A tryptophan, able both to support nonpolar side chains and to donate a hydrogen bond, stood out on the target, an ADP-ribosylglycohydrolase family protein from an unclassified Nocardiopsis. Its partner was a helical minibinder of 72 residues. Every structure and every rise or fall in binding described here was computed, and none was checked by experiment.

Target sequence: MAAERIVRAERSLRGLALGDAFGDRFFLPADEAEQAVAGRRIPEPPWEWTDDTAMAASVFAVLSAHGRIVQDELARDLADRYDPSRGYGPSMHRLLRAVAAGEPWEEAARSQFGGEGSHGNGAAMSAQDTVPFALWCAAGHLDDEVEALWTAVAGGGDRDTTCAIAGGVVAARTGGAGVPPAWRAACEPLPEWAFAAGGDGVRGWAGPGPSGRR

Starting binder: MFKELLEILRDGGFIAYFVQFFKALMSAPDLSPEEKRRLLDELMDDPIEFIEDNAPELMRRVREFDERFRRR

Backbone model:
């Protein structure tokens, strides 16, 4: 049970990274993006992933090391692996720097807000169009990651995020079956540290790229 | 379609959702540290129950996209 969940989570991480990197390549002027999508023009390599993939890699590393998400360990891993060039937003930059300096993550998050809050953020939990749209793309193509990704980019919006979600959900089921080898080769490889706790964490996905990125 | 989606989220497909939820929590001005910790624990315990309790409109919105794009 737990081991199977870890295997599917690894598959999900790999599909999320592919989707993130693929979708990011469509950050173009609207007319150019629409033409590329309509013609299904495959982006030129390299396809580099963003903060979404970096964070997902830390989530997976903690999950595989502990069998669950130990929140304090997740915060520490996020801060230890923090690369400011990955496109984090300002709040995440400040949070991760504070945690790296030794602040407990809850205090770091609280200090950004000026104290203890009293309201929930319903929009943060799922009301935005990005998450439900990406889940819809995945649901319509649960056996075809490539079609899920093309569907996601066709919707516009935050393409690296919608593709990361759709790719991650579908790959948890498919394990990357049907993804062209050229797409895997174009995508920036996941860092080895994401799989260190699992030992043989590279089982069942295509081999690493030539990159030495960590 | 939607039943199978939820099973995938429960069985390992939750990572992408977790990342987006975590980022949203870190920018949420109104939630206490205790509430943030509790919500993350609940998501990890049962992603489907978490969605039902804390994001009930998520699947409704997913279905709305299905209806919108199917009417062509």
């Amino acid at each position: 049970m737990a081991a199977e969940r870890i295997v599917r989570a690894e598959r999900s991480l790999r599909g999320l990274a592919l989707g993130d990197a693929f979708g990011d390549r469509f950050f173009l002027p609207a007319d150019e993006a629409e033409q590329a999508v309509a013609g299904r023009r495959i982006p030129e390599p390299p396809w580099e992933w963003t903060d979404d993939t970096a964070m997902a890699a830390s989530v997976f590393a903690v999950l595989s090391a502990h069998g669950r998400i130990v929140q304090d360990e997740l915060a520490r891993d996020l801060a230890d692996r923090y690369d400011p060039s990955r496109g984090y937003g300002p709040s995440m930059h400040r949070l991760l720097r504070a945690v790296a300096a030794g602040e407990p993550w809850e205090e770091a998050a609280r200090s950004q807000f000026g104290g203890e809050g009293s309201h929930g953020n319903g929009a943060a939990m799922s009301a935005q169009d990005t998450v439900p749209f990406a889940l819809w793309c995945a649901a319509g193509h649960l056996d075809d990651e490539v079609e899920a990704l093309w569907t996601a980019v066709a919707g516009g919006g935050d393409r690296d995020t919608t593709c990361a979600i759709a790719g991650g959900v579908v790959a948890a089921r498919t394990g990357g079956a049907g993804v062209p080898p050229a797409w895997r080769a174009a995508c920036e490889p996941l860092p080895e540290w994401a799989f260190a706790a699992g030992g043989d964490g590279v089982r069942g996905w295509a081999g690493p790229g030539p990159s030495g990125r960590r | 379609m939607f039943k199978e989606l939820l099973e995938i989220l429960r069985d390992g497909g939750f990572i992408a959702y977790f990342v987006q939820f975590f980022k949203a929590l870190m920018s949420a001005p109104d939630l206490s540290p205790e509430e943030k910790r509790r919500l993350l624990d609940e998501l990890m315990d049962d992603p489907i129950e978490f969605i039902e309790d804390n994001a009930p409109e998520l699947m409704r919105r997913v279905r709305e996209f299905d209806e919108r794009f199917r009417r062509r």

That tryptophan, Trp136, met the binder's fourth helix. The second helix laid nonpolar side chains against the target's Met55, Val59 and neighbors, and extended Lys23 toward the target's Asp51 and Asp52. Each round made replacements in the current lead, initially this starting binder.

The first round put asparagine in place of Met1, arginine in place of Gln20 and phenylalanine in place of Ser32, leaving computed binding about level. Arg20 gave up glutamine's hydrogen bond to the target's Asp52, while Phe32 reached the target's loop around His119, perhaps compensating. The lead stayed.

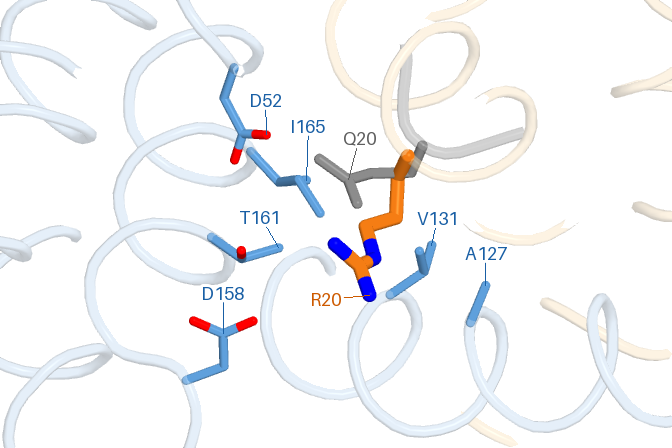
Arginine in place of Gln20 near the target's Asp52, Val131 and Ile165, with the old side chain gray, the new orange and target residues blue. Dashes in these pictures mark polar contacts in a single prediction; the description keeps to bonds found in a majority of the models.

Arginine in place of Lys23, tried alone, brought a predicted loss. Both side chains formed salt bridges with the target's Asp51 and Asp52 and touched its Met55, so the contacts did not explain it. Lysine's compact charged tip may have fitted better.

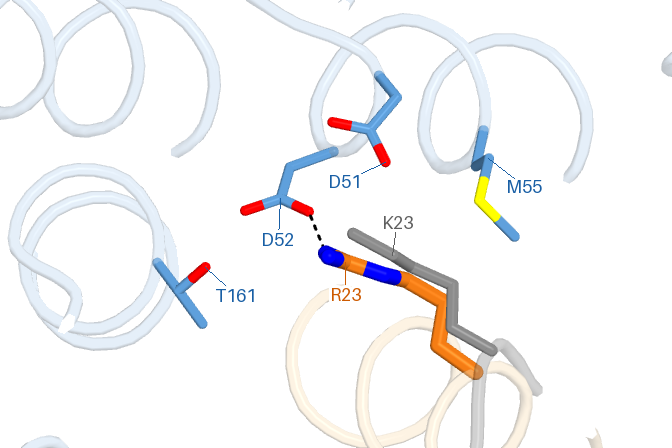
Arginine in place of Lys23, with the target's Asp51, Asp52 and Met55.

With tryptophan in place of Arg10, aspartate in place of Gln20 and glycine in place of Ser32, computed binding went down. Asp20 lacked the hydrogen bond to the target's Asp52 and brought a like charge into its neighborhood, a plausible but unisolated cause.

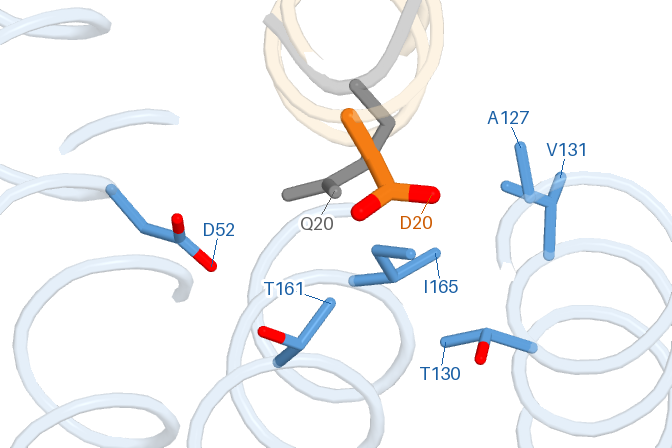
Aspartate in place of Gln20, with the target's Asp52, Thr161 and Ile165.

Serine in place of Ala28, aspartate in place of Pro33 and isoleucine in place of Val62 made little predicted difference and were set aside. Ile62 kept valine's partners, the target's Pro132, Leu135 and Trp136, suggesting room for a slightly larger aliphatic group.

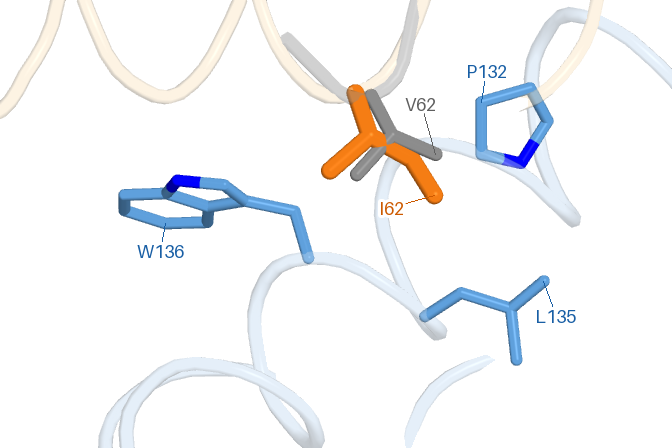
Isoleucine in place of Val62, with the target's Pro132, Leu135 and Trp136.

The next round, with glutamine in place of Phe22 and phenylalanine in place of both Leu31 and Leu40, gave a predicted loss. Phe22 had rested on the target's Met55 and Met92, whereas polar glutamine only grazed that surface. Position 40 also left the target's Trp105, so either lost packing could have mattered.

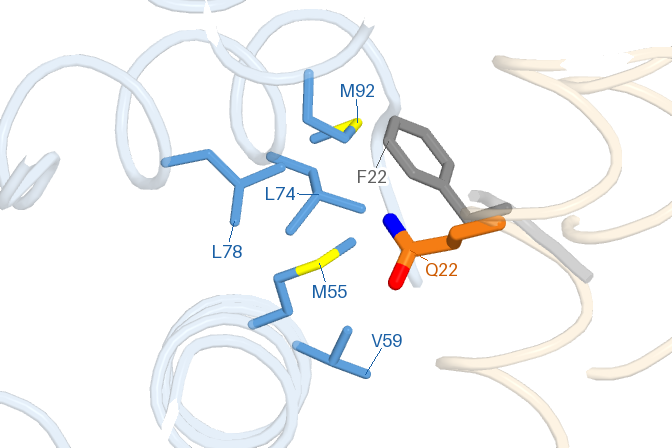
Glutamine in place of Phe22, with the target's Met55, Val59 and Met92.

Asparagine in place of Gly13, aspartate in place of Ser32 and tyrosine in place of Val62 lowered computed binding. Tyr62 exchanged the target's Pro132 for Ala139, and Asn13 settled against its Ala172. Either larger residue may have fitted awkwardly.

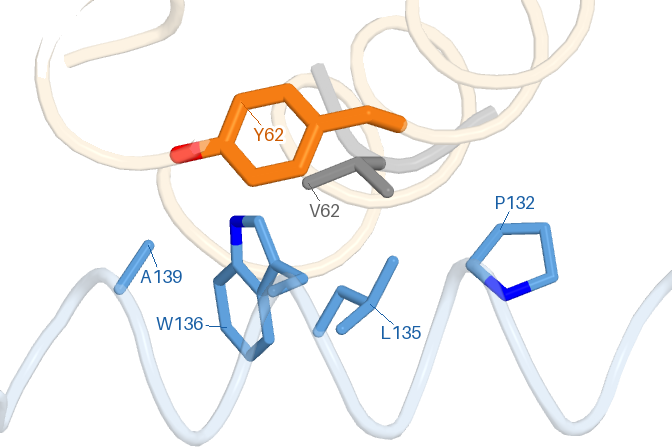
Tyrosine in place of Val62, with the target's Pro132, Trp136 and Ala139.

For leucine in place of Phe18, alanine in place of Ser27 and glutamate in place of Pro33, the prediction scarcely moved, and the lead stood. The smaller Leu18 kept the target's Ile69 but lost Val59 and Leu74. A salt bridge from Glu33 to the target's Arg110 possibly offset this.

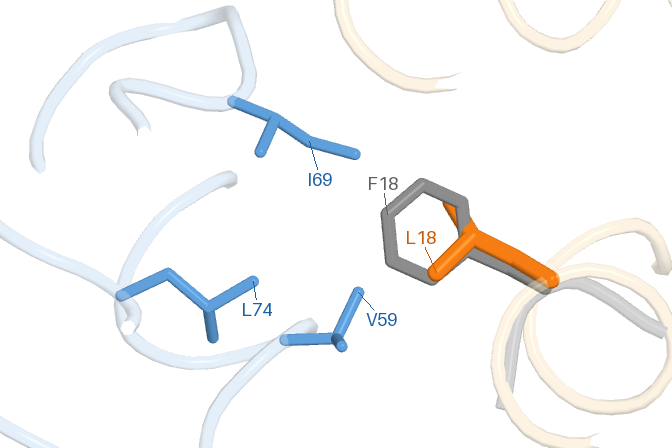
Leucine in place of Phe18, with the target's Val59, Ile69 and Leu74.

Computed binding fell with leucine in place of Met44 as the sole replacement. Methionine had touched the target's Ile69, while leucine lay against its Gln71 and Trp105. Since both are nonpolar, the flexible, unbranched shape of methionine probably mattered.

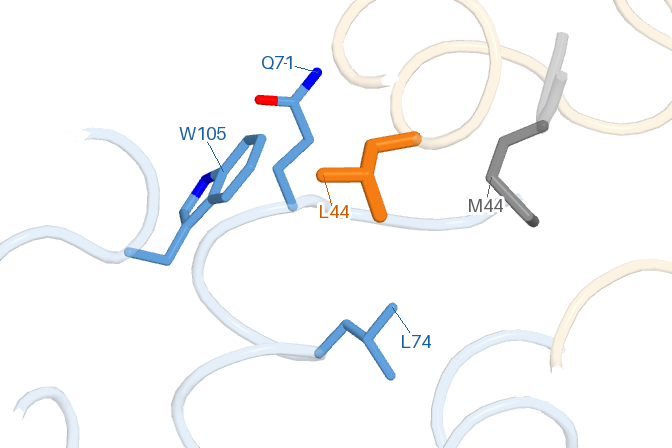
Leucine in place of Met44, with the target's Gln71, Leu74 and Trp105 and the old binder overlaid on the new pose.

Glutamate in place of Gly12, histidine in place of Lys36 and alanine in place of Arg37 produced a predicted loss. Glu12 gained a salt bridge to the target's Arg8, but the binder's Tyr17 and Phe18 lost packing. Removing a loop glycine may have disturbed the adjoining helix.

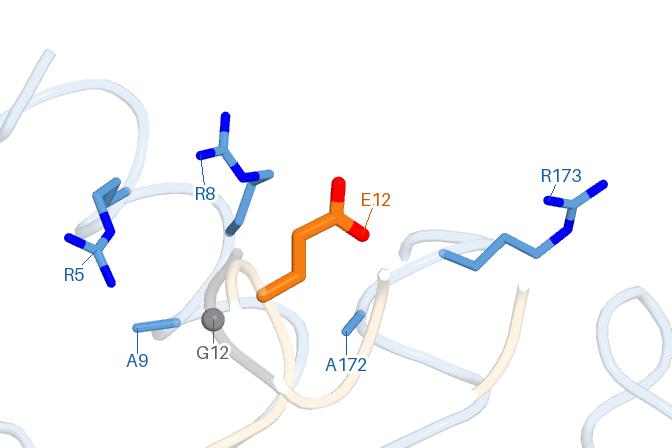
Glutamate in place of Gly12, with the target's Arg5, Arg8 and Ala172.

A round with leucine in place of Met1, glutamine in place of Leu31 and methionine in place of Phe69 left computed binding much the same and was not kept. Leu1 still touched the target's Ala139, and Met69 retained the target's Trp136 while losing Phe133.

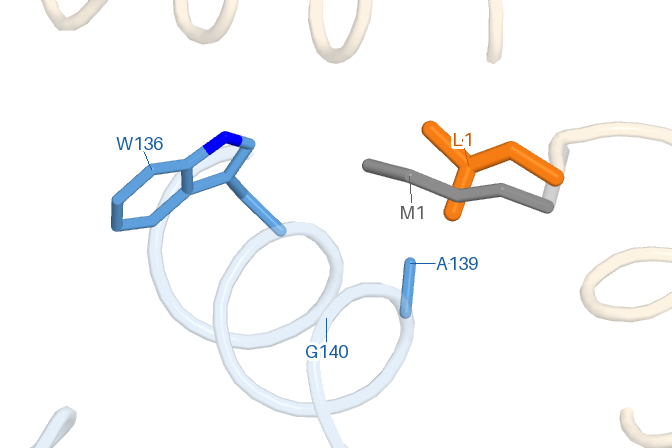
Leucine in place of Met1, with the target's Trp136, Ala139 and Gly140.

Phenylalanine in place of Asn54, threonine in place of Arg61 and tyrosine in place of Asp66 sent computed binding down. Thr61 could not continue the salt bridge to the target's Asp129, and Tyr66 lost aspartate's hydrogen bond to the target's Trp136. Their separate effects were unresolved.

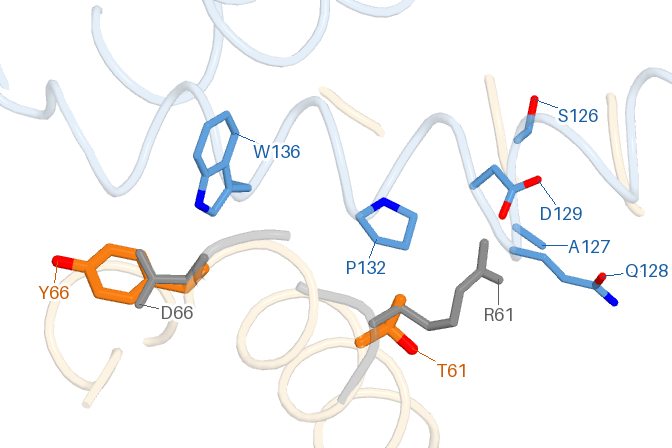
Threonine in place of Arg61 and tyrosine in place of Asp66, with the target's Asp129, Pro132 and Trp136.

Phenylalanine in place of Leu5, isoleucine in place of Arg10 and glutamate in place of Asp11 yielded no clear predicted change, so the lead remained. The binder shifted, moving position 5 from the target's Leu135 to Ala139 and breaking the salt bridge from position 11 to the target's Arg8. New contacts elsewhere apparently made up the difference.

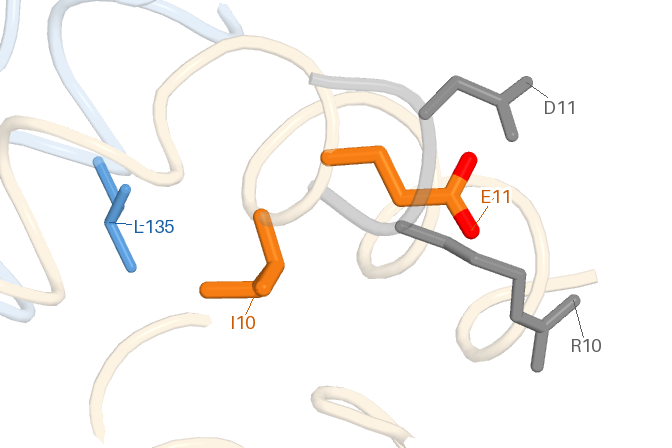
Isoleucine in place of Arg10 and glutamate in place of Asp11, with the target's Leu135 and the old binder overlaid on the new pose.

A predicted loss followed arginine in place of both Met1 and Glu34, together with tryptophan in place of Pro47. Arg1 merely brushed the target's Ala139, where methionine had packed, and the other two made no firm contact. The contacts offered little further explanation.

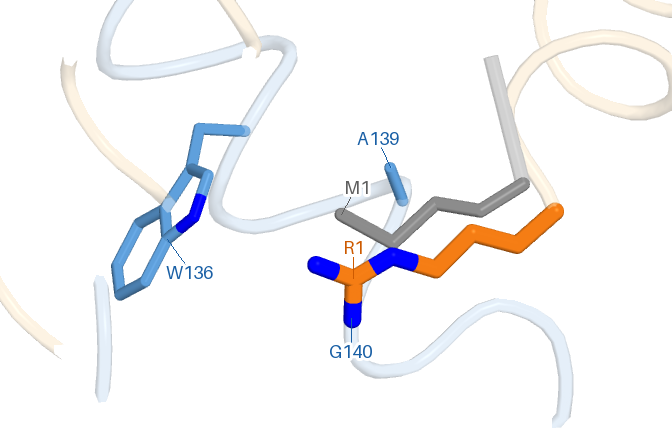
Arginine in place of Met1, with the target's Trp136, Ala139 and Gly140.

With leucine in place of Ala28, phenylalanine in place of Asp30 and glutamine in place of Asp66, computed binding dropped. Position 30 lost its backbone hydrogen bond to the target's His119, and position 66 its bond to the target's Trp136. Leu28's new contact with the target's Ala124 apparently did not compensate.

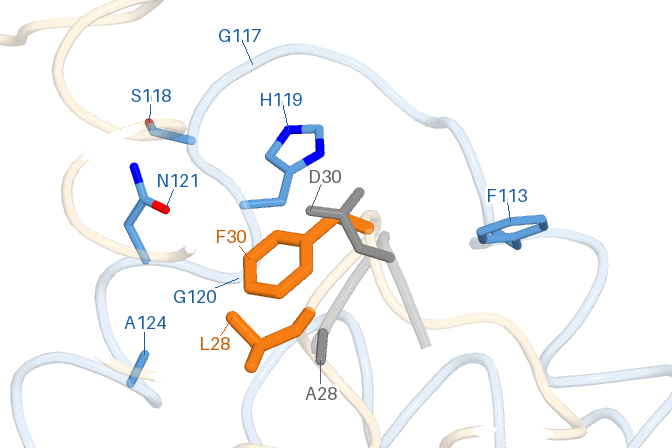
Leucine in place of Ala28 and phenylalanine in place of Asp30, with the target's Phe113, His119 and Ala124.

Glutamine in place of Arg61, on its own, gave a predicted gain and became the current lead. It kept contact with the target's Pro132 but surrendered the salt bridge to Asp129, so the contacts supplied no obvious reason. That bridge was dispensable, however, which made it a less likely culprit in the earlier round with threonine.

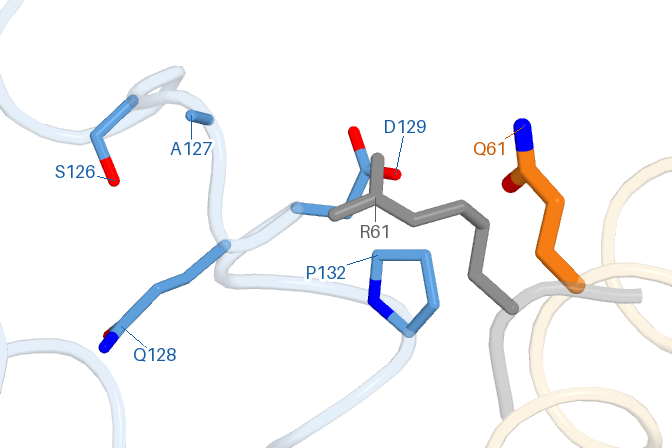
Glutamine in place of Arg61, with the target's Asp129 and Pro132.

Alanine in place of Gly13, aspartate in place of Ser27 and methionine in place of Arg37 raised computed binding, and all were carried forward. Arg37 had sat near the like charge of the target's Arg110, whereas neutral methionine nestled among its Glu106, Ala109, Arg110 and Phe113. Ala13 reached the target's Val169, and Asp27 hydrogen-bonded to its Ser91. Any of these could have helped.

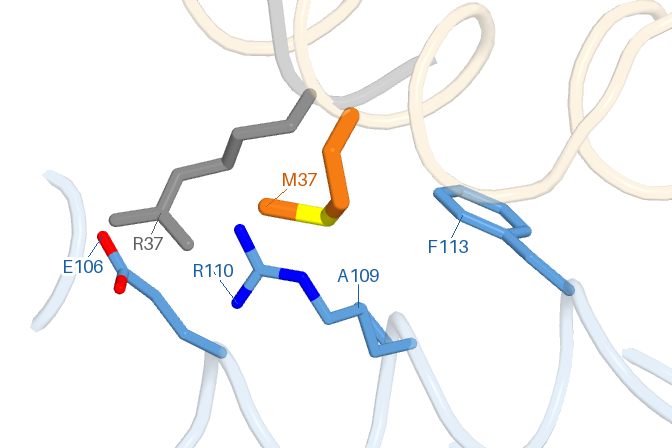
Methionine in place of Arg37, with the target's Glu106, Ala109, Arg110 and Phe113.

Tyrosine in place of Phe2, glycine in place of Gln20 and aspartate in place of Pro33 together made a predicted gain and formed the new lead. Tyr2 touched the target's Ala139, which Phe2 had by then left, and Asp33 stayed on the target's Phe113. Gly20 abandoned the hydrogen bond to the target's Asp52, but the binder's Tyr17 and Val19 gained packing, perhaps because the helix could settle closer.

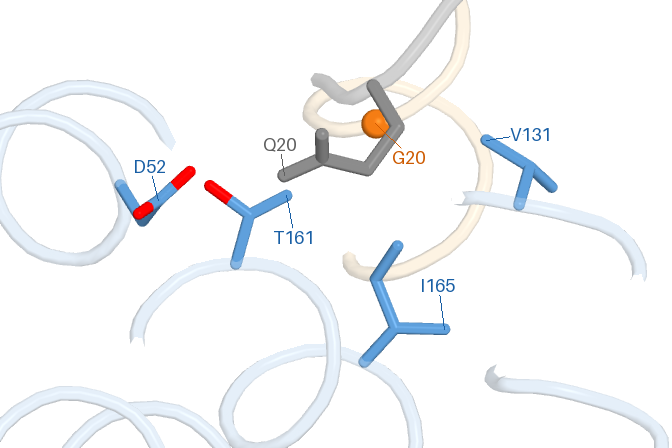
Glycine in place of Gln20, with the target's Asp52, Val131 and Ile165.

Valine in place of Ala13, without other replacements, lowered computed binding. It met the target's Arg8 and Ala172 instead of Val169, and the binder's Arg10 lost a backbone hydrogen bond to the target's Arg5. A branched side chain was probably too bulky here, in keeping with the earlier round containing asparagine.

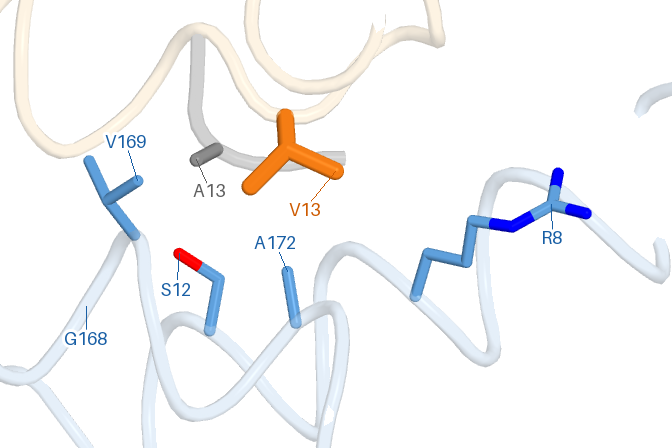
Valine in place of Ala13, with the target's Arg8, Val169 and Ala172.

The best design overall therefore carried Tyr2, Ala13, Gly20, Asp27, Asp33, Met37 and Gln61. Its predicted binding was far better than that of the starting binder, and its interface was modelled with confidence.

Final binder: MYKELLEILRDGAFIAYFVGFFKALMDAPDLSDEEKMRLLDELMDDPIEFIEDNAPELMRQVREFDERFRRR

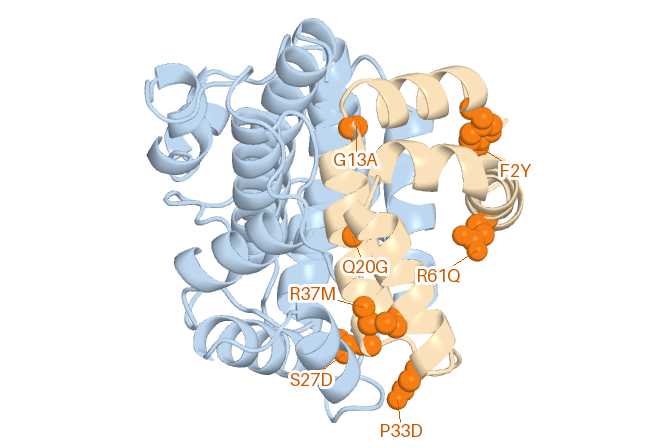
The final complex, with the target pale blue, the binder pale orange and side chains differing from the start as orange spheres.

The predictions favored a largely nonpolar interface with a few polar anchors. The binder's Phe14, Ile15, Phe18, Val19 and Phe22 covered the hydrophobic surface spanning the target's Met55, Val59, Leu63 and Met92. Around the target's Trp136, the favored arrangement was a modest aliphatic residue at binder position 62, bulky nonpolar residues at 65 and 69, and aspartate at 66 to accept a hydrogen bond.

Single replacements gave the firmest predicted preferences in the binder: lysine over arginine at 23, methionine over leucine at 44, glutamine over arginine at 61 and alanine over valine at 13. Grouped replacements suggested methionine at 37, aspartate at 27 and glycine at 20. They also argued, less certainly, against a negative charge at 20, a polar residue at 22, a large ring at 62 and the loss of glycine at 12.